The binder covers a mostly helical surface, where glycines and alanines leave a shallow patch flanked by leucines and bordered by arginines. This surface belongs to a HEAT repeat domain-containing protein from a Candidatus Bathyarchaeota archaeon, and the binder is a nanobody. Every structure and outcome here comes from computational prediction, and nothing has been measured in an experiment.

Target sequence: MEKWQEELLELIRNNQFREVVNRAVKIAKETGRYDEVARFLIGAGSGAGCRDEESAIMLIQEAEKIARDATVRDLARRAITVIRS

Starting nanobody: EVQLQASGGGLVQPGGSLRLSCAASGITSDDYFTSWYRQAPGKQREVVATILEDDLTLYQDSVEGRFTISRDMAKNTVYLQMNSLKPEDTAVYFCNAITTDGTPKTYWGQGTQVTVSS

Computed backbone of the complex, before any changes:
């Protein structure tokens, strides 16, 4: 597990979802790993870490903005559709 | 066609352990998210554990420290190890997958019953 993944998971466990988004953006820019960070956010927003729809959408919408790969952006859009359905 | 099959449920006493398996077939990509869900009678389905890429894991607060999700890529199988089981863990357990290739779809397996009772 990489350091940036550990940092974001700790924020998720502490329900600090706005800070997850802020830190994810900085990490993506610093490391150049845009699509890796985006996929992390999609998984976290779609999974057990988020307690409500608002938090889940916050993470996944940021993943869509971060992503550079069209497939990852499309994954984010479809994950949002699943959550809102 | 993707098919998911959950198995390993049963009847156990409080404090007991069970290991659930979710065998996947038809998934041809490593780029997907897998979660375990549970649904008790009269309640909404809830997510209990998620495994991300690189085997990163997330848990619902009520099961963290007691449940462990893991994946065996060679077998296309995701596991849920459940320890220190409580009566409130009684539910039908389901696994799902969200694929990233082509048109993303959510797939649900048939559930497996877990009953925790004295």
């Amino acid at each position: 597990m990489e350091k940036w993944q550990e940092e974001l998971l700790e924020l998720i466990r502490n329900n600090q979802f706005r800070e997850v988004v802020n830190r994810a953006v900085k990490i993506a820019k610093e490391t150049g790993r845009y699509d890796e960070v985006a996929r992390f956010l999609i998984g976290a927003g779609s999974g057990a870490g988020c307690r409500d729809e608002e938090s889940a959408i916050m993470l996944i919408q940021e993943a869509e903005k971060i992503a550079r790969d069209a497939t990852v952006r499309d994954l984010a859009r479809r994950a949002i559709t699943v959550i809102r359905s | 066609e993707v098919q998911l099959q959950a198995s390993g449920g049963g009847l156990v006493q409080p404090g007991g352990s069970l290991r659930l398996s979710c065998a996947a077939s038809g998934i041809t990509s490593d780029d997907y998210f897998t979660s375990w869900y549970r649904q008790a009678p009269g309640k909404q389905r809830e997510v209990v554990a998620t495994i991300l890429e690189d085997d990163l894991t997330l848990y619902q607060d009520s099961v963290e420290g007691r449940f462990t999700i893991s994946r065996d890529m060679a077998k296309n199988t995701v596991y849920l190890q459940m320890n220190s089981l409580k009566p409130e863990d009684t539910a039908v357990y389901f696994c799902n997958a969200i694929t990233t290739d082509g048109t993303p779809k959510t797939y649900w397996g048939q559930g497996t019953q877990v009953t925790v009772s004295s």

Residues are numbered sequentially along each chain, without an antibody numbering scheme. Each design is compared with the reference, the best design so far, which at first is the starting nanobody.

What does I98L, in the nanobody's CDR3, do? It is predicted to strengthen binding. The isoleucine only grazes target S46 and L75, whereas the leucine settles against L75, and binder L58 also picks up target A48. The two side chains are isomers, so the gain probably comes from shape, with leucine branching farther from the backbone. This design becomes the reference.

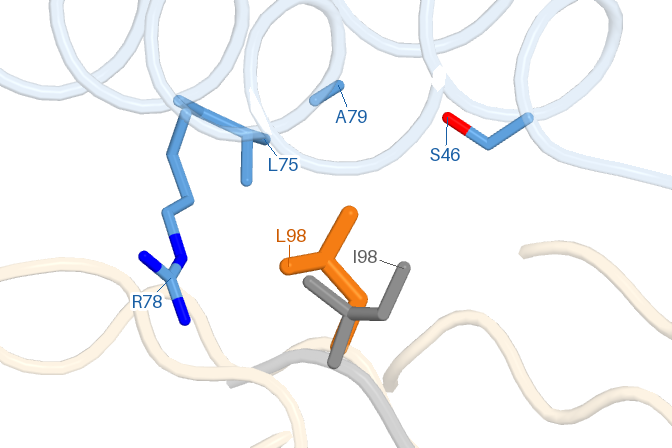
I98L near target S46, L75, R78 and A79, with the old side chain gray, the new one orange and target residues blue. Each close-up shows one of several predicted models, with close polar atoms joined by dashes; the text goes by what most predictions agree on, which may be fewer bonds.

How does F33Y fare in CDR1? This design is predicted to bind worse. The phenylalanine lies against target I42 and G43. Tyrosine keeps G43 and makes a hydrogen bond to the backbone of target R39, but loses I42. The new bond apparently does not repay the lost nonpolar contact, and F33 stays.

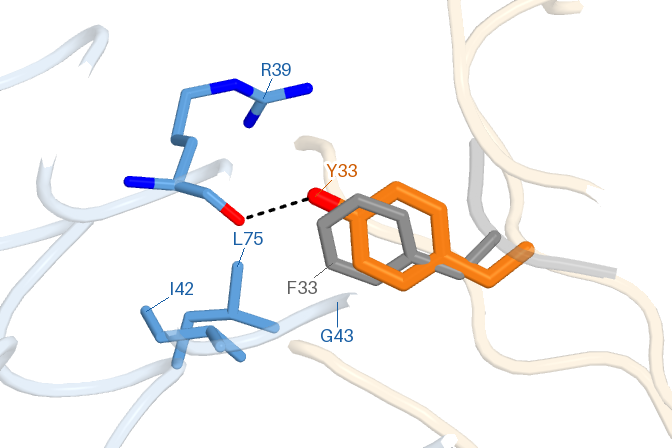
F33Y beside target R39, I42, G43 and L75.

What happens with E53D, which shortens an acidic side chain in CDR2? It is predicted to weaken binding. Both acids form a salt bridge with target R39, but contacts shift elsewhere: binder F33 gains target L75 and L98 gains R78, while binder L56 loses target L9 and L58 loses A48. Keeping the bridge with a shorter side chain may pull the nanobody slightly out of position. E53 is retained.

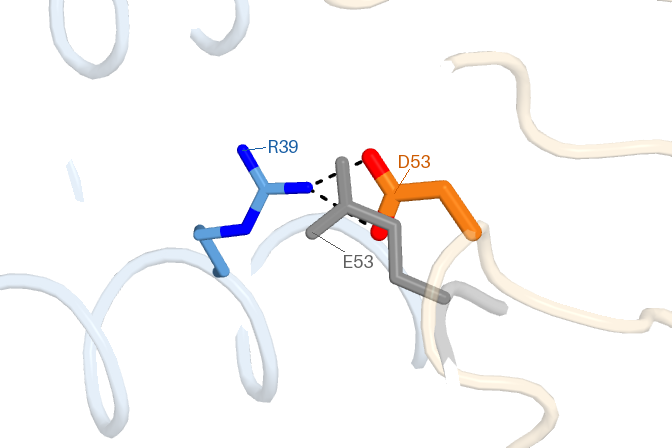
E53D and target R39, with the old binder laid onto the new pose.

And Y59R, farther along CDR2? The mutation is predicted to destabilize the complex. Tyrosine and arginine alike only brush target A48, while binder L98 gains target R78 and binder L56 loses target L9. These contacts do not clearly explain the result, and the reference is unchanged.

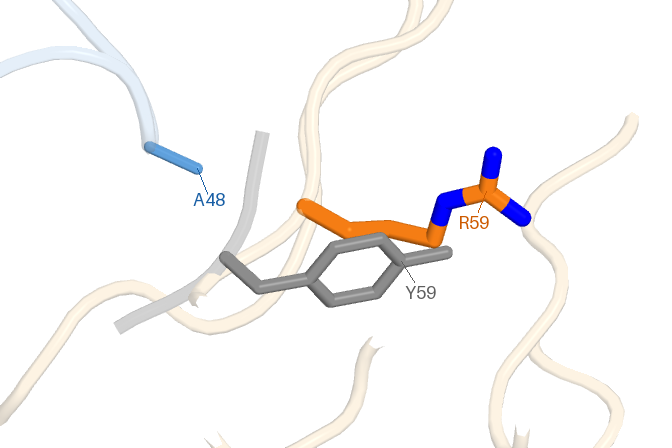
Y59R next to target A48.

What follows from T50R, at the start of CDR2? The design is predicted to bind far worse. The threonine rests against target G47 and hydrogen-bonds to the backbone of A48; with arginine, the nanobody cannot be placed reliably. A site so close to the target's backbone probably has no room for a long, charged side chain. T50 stays.

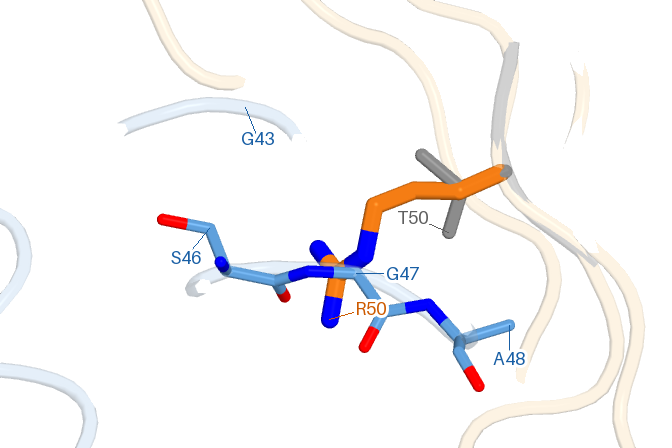
T50R near target G43, S46, G47 and A48, with the variant laid onto the earlier design's pose.

How does the complex respond to L58T, also in CDR2? The mutation is predicted to destabilize it greatly. The leucine spans target L9, A44, A48 and G49, and no dependable binding arrangement emerges with threonine. A shorter, more polar residue would likely leave this nonpolar hollow underfilled, so L58 is kept.

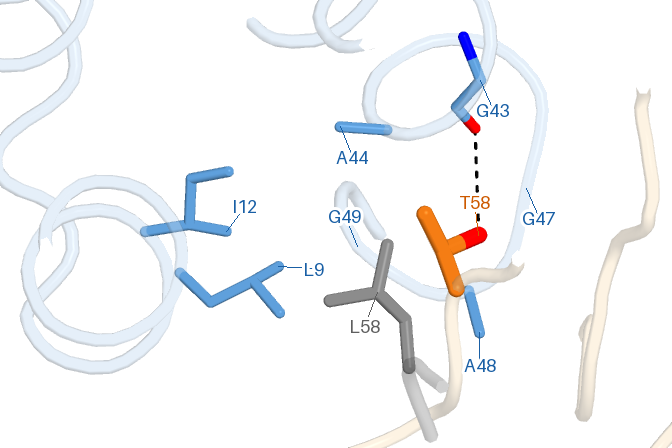
L58T among target L9, I12, G43, A44, G47, A48 and G49.

What about L52M, in the same loop? Predicted binding is essentially unchanged. Methionine covers target G43 just as leucine does, although binder L56 loses target L9 and L58 loses A48. Glycine leaves the helix surface exposed, and either nonpolar side chain seems able to cover it. With nothing gained, the reference keeps L52.

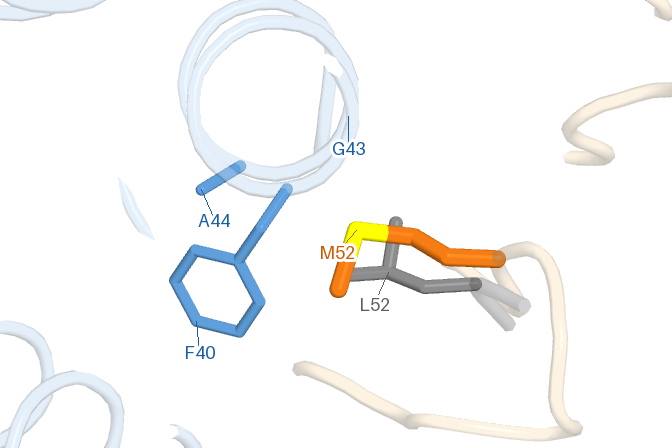
L52M beside target F40, G43 and A44.

Where does T50I lead? It is predicted to weaken binding severely. The threonine's contact with target G47 and its bond to A48 give way to an uncertain pose. Isoleucine branches like threonine but is larger and has no hydroxyl. Together with T50R, this suggests that the site needs small size, a well-placed hydrogen bond, or both. T50 remains.

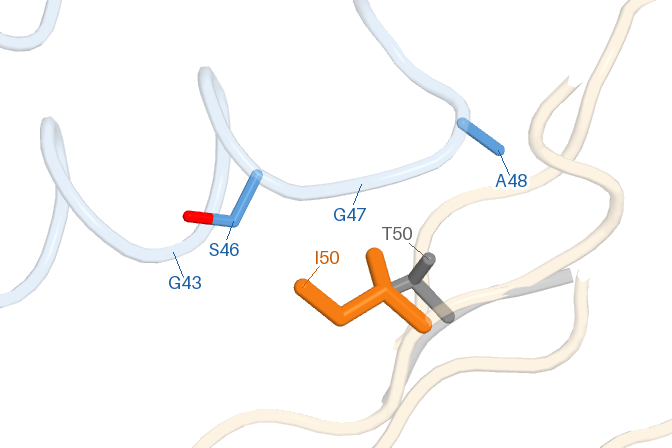
T50I near target G43, S46, G47 and A48.

What does L98H do in CDR3? This design is predicted to bind much worse. The histidine touches target V82 instead of L75, and binder L56 and L58 lose target L9 and A48, respectively. A flat, polar ring seems a poor partner for L75, which leucine engages better than either alternative. L98 is retained.

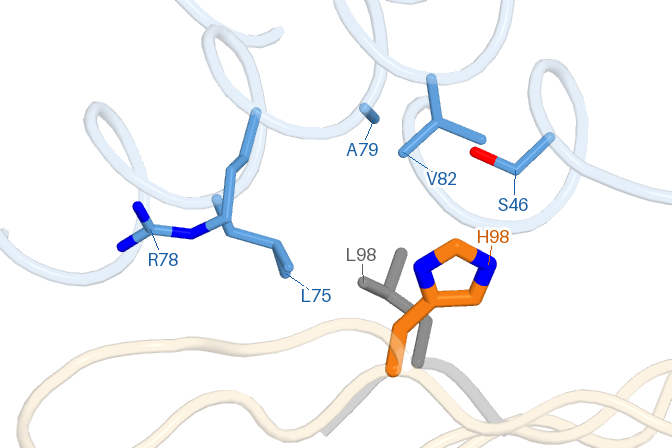
L98H with target S46, L75, R78, A79 and V82.

What comes of Y32G, which removes a side chain from CDR1? It is predicted to stabilize the complex. Neither residue holds a lasting contact with the target, but nearby positions gain some: binder F33 reaches target L75, L98 reaches A79 and T100 reaches R39, while binder L56 loses target L9. The effect looks indirect, perhaps because less bulk or a freer backbone lets the loops settle. The reference is now I98L+Y32G.

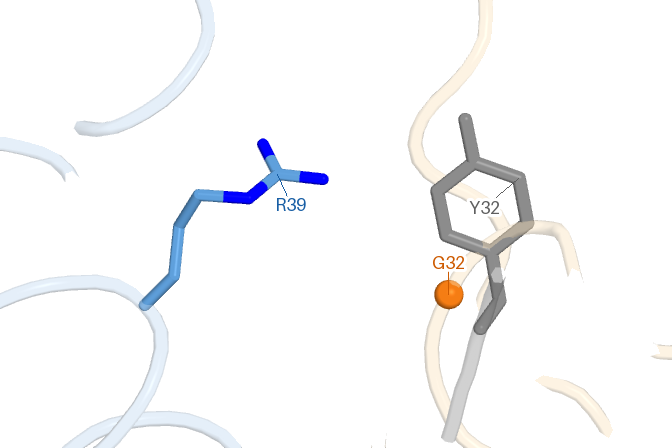
Y32G shown with target R39.

How does L52R fare in CDR2? It is predicted to weaken binding greatly. Leucine covers target G43, but arginine leaves the pose unresolved. Since methionine is tolerated, a flexible chain is unlikely to be the problem. More plausibly, the bulky charged tip is hard to bury over a glycine, especially near target R39. L52 stays.

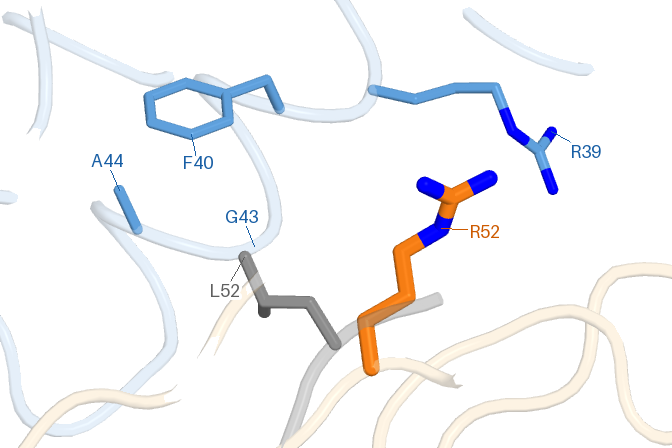
L52R near target R39, F40, G43 and A44, with the variant laid onto the earlier design's pose.

What is the effect of T106L, late in CDR3? The complex is predicted to be strongly destabilized. The threonine sits against target V82, whereas the leucine finds no consistent partner. Binder F33 also loses target L75, and L98 loses A79. The larger residue may disturb how the loop lies, and the mutation is not kept.

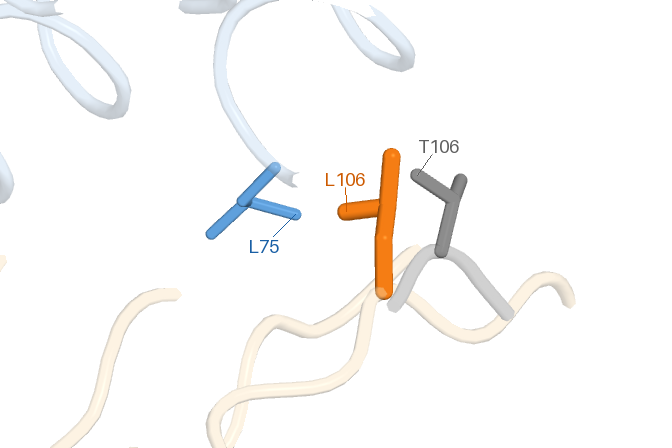
T106L and target L75, with the old binder laid onto the new pose.

What if E53R reverses a charge in CDR2? The design is predicted to bind far worse. Glutamate pairs with target R39, and with arginine no trustworthy pose is found. Two positive charges would face each other, which probably accounts for the loss. Read alongside E53D, this suggests that both charge and reach matter, and E53 stays.

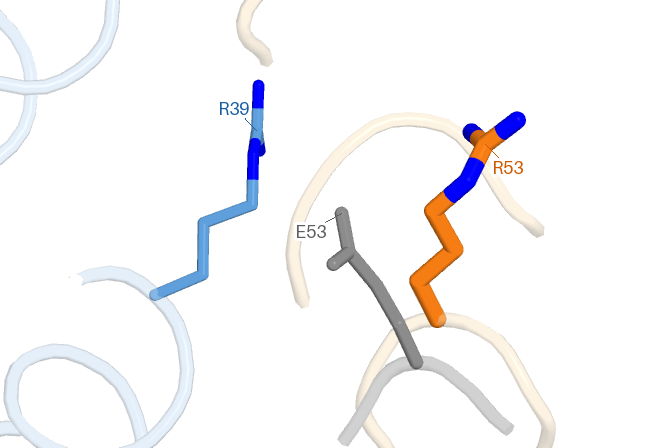
E53R with target R39.

How does P104L play out in CDR3? It is predicted to weaken binding sharply. Proline lies against target D74, L75 and R78, and leucine keeps only the last two. Binder L52 gains target F40, but binder F33, L98 and T106 lose target L75, A79 and V82, respectively. Proline's ring restricts the backbone and may hold the loop in a shape that serves its neighbors, so it remains.

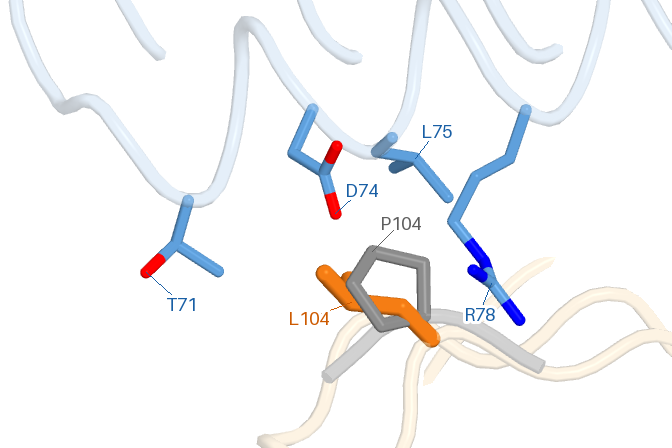
P104L beside target T71, D74, L75 and R78.

What does F33W bring to CDR1? This design is predicted to bind much worse. Tryptophan touches the same target residues as phenylalanine, I42, G43 and L75, yet binder L98 loses target A79 and T106 loses V82. The larger ring may prop CDR3 away from the surface. Both enlargements of F33 fare worse, suggesting a snug site, and phenylalanine is kept.

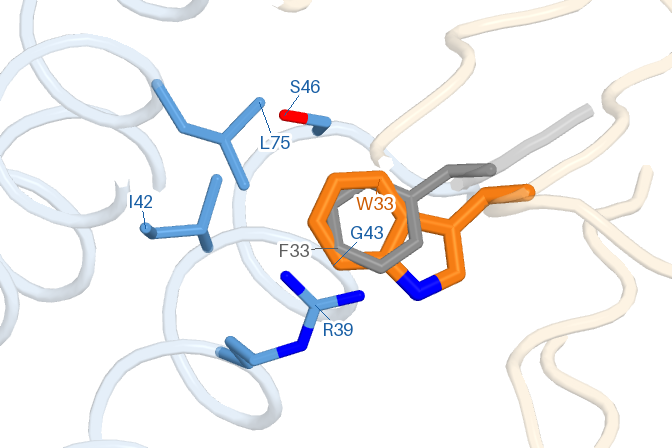
F33W among target R39, I42, G43, S46 and L75.

And L56I, in CDR2? The mutation is predicted to strengthen binding. Leucine touches target M1, Q5 and F40; isoleucine keeps all three and adds L9, a contact the reference lacks. Branching near the backbone appears to suit this spot, the opposite of the preference at position 98. The reference becomes I98L+Y32G+L56I.

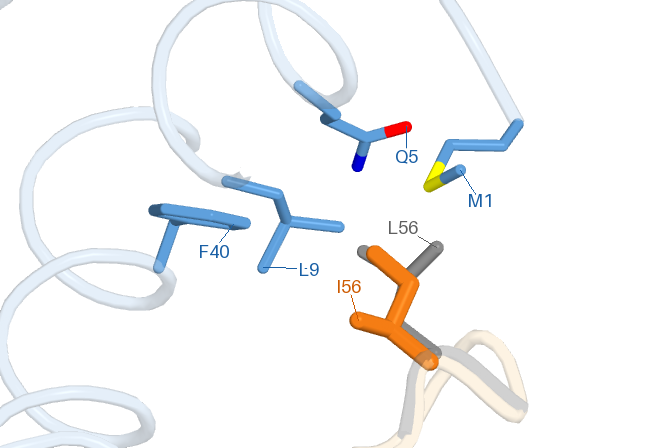
L56I with target M1, Q5, L9 and F40.

What does L52R do in this background? It is again predicted to destabilize the complex severely. Leucine still covers target G43, and arginine again yields no reliable placement. The same result with either residue at position 56 suggests that the difficulty lies at position 52 itself. The reference stands.

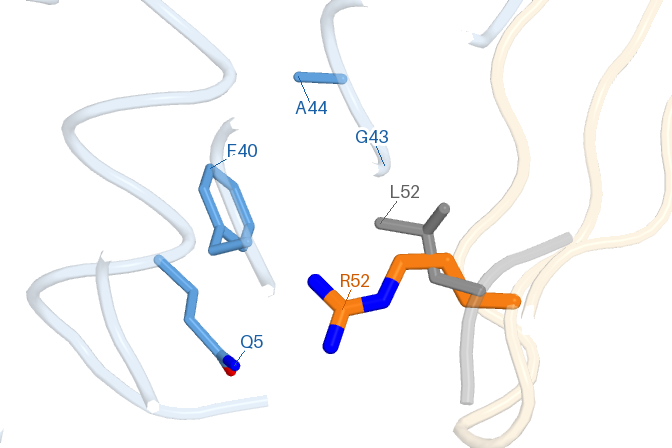
L52R near target Q5, F40, G43 and A44.

The best design overall is Y32G+L56I+I98L. It is predicted to bind far better than the starting nanobody, and its interface is modelled with confidence.

Final nanobody: EVQLQASGGGLVQPGGSLRLSCAASGITSDDGFTSWYRQAPGKQREVVATILEDDITLYQDSVEGRFTISRDMAKNTVYLQMNSLKPEDTAVYFCNALTTDGTPKTYWGQGTQVTVSS

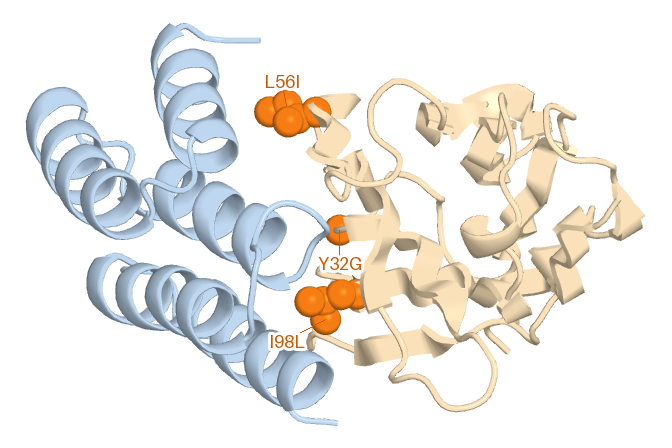
The whole final complex, with the target pale blue, the binder pale orange and the side chains that differ from the start as orange spheres.

So what does this target want from a binder? The predictions favor closely fitted nonpolar side chains over its shallow center: F33 against target I42, G43 and L75, leucine or methionine at 52 over G43, I56 against M1, Q5, L9 and F40, and L58 across L9, A44, A48 and G49. In CDR3 they favor L98 and P104 around target L75 and R78, with T106 against V82. Glycine at 32 seems to help these neighbors settle.

Among polar contacts, the predictions favor T50 bonded to the backbone of target A48 and glutamate at 53 paired with R39. Binder D61 and E64 also pair with target R51 and R13, though neither is varied here. The changes to avoid are arginine at 50, 52, 53 or 59, more bulk at 33, 50 or 106, polar replacements for the leucines at 58 and 98, a shorter acid at 53, and loss of the proline at 104.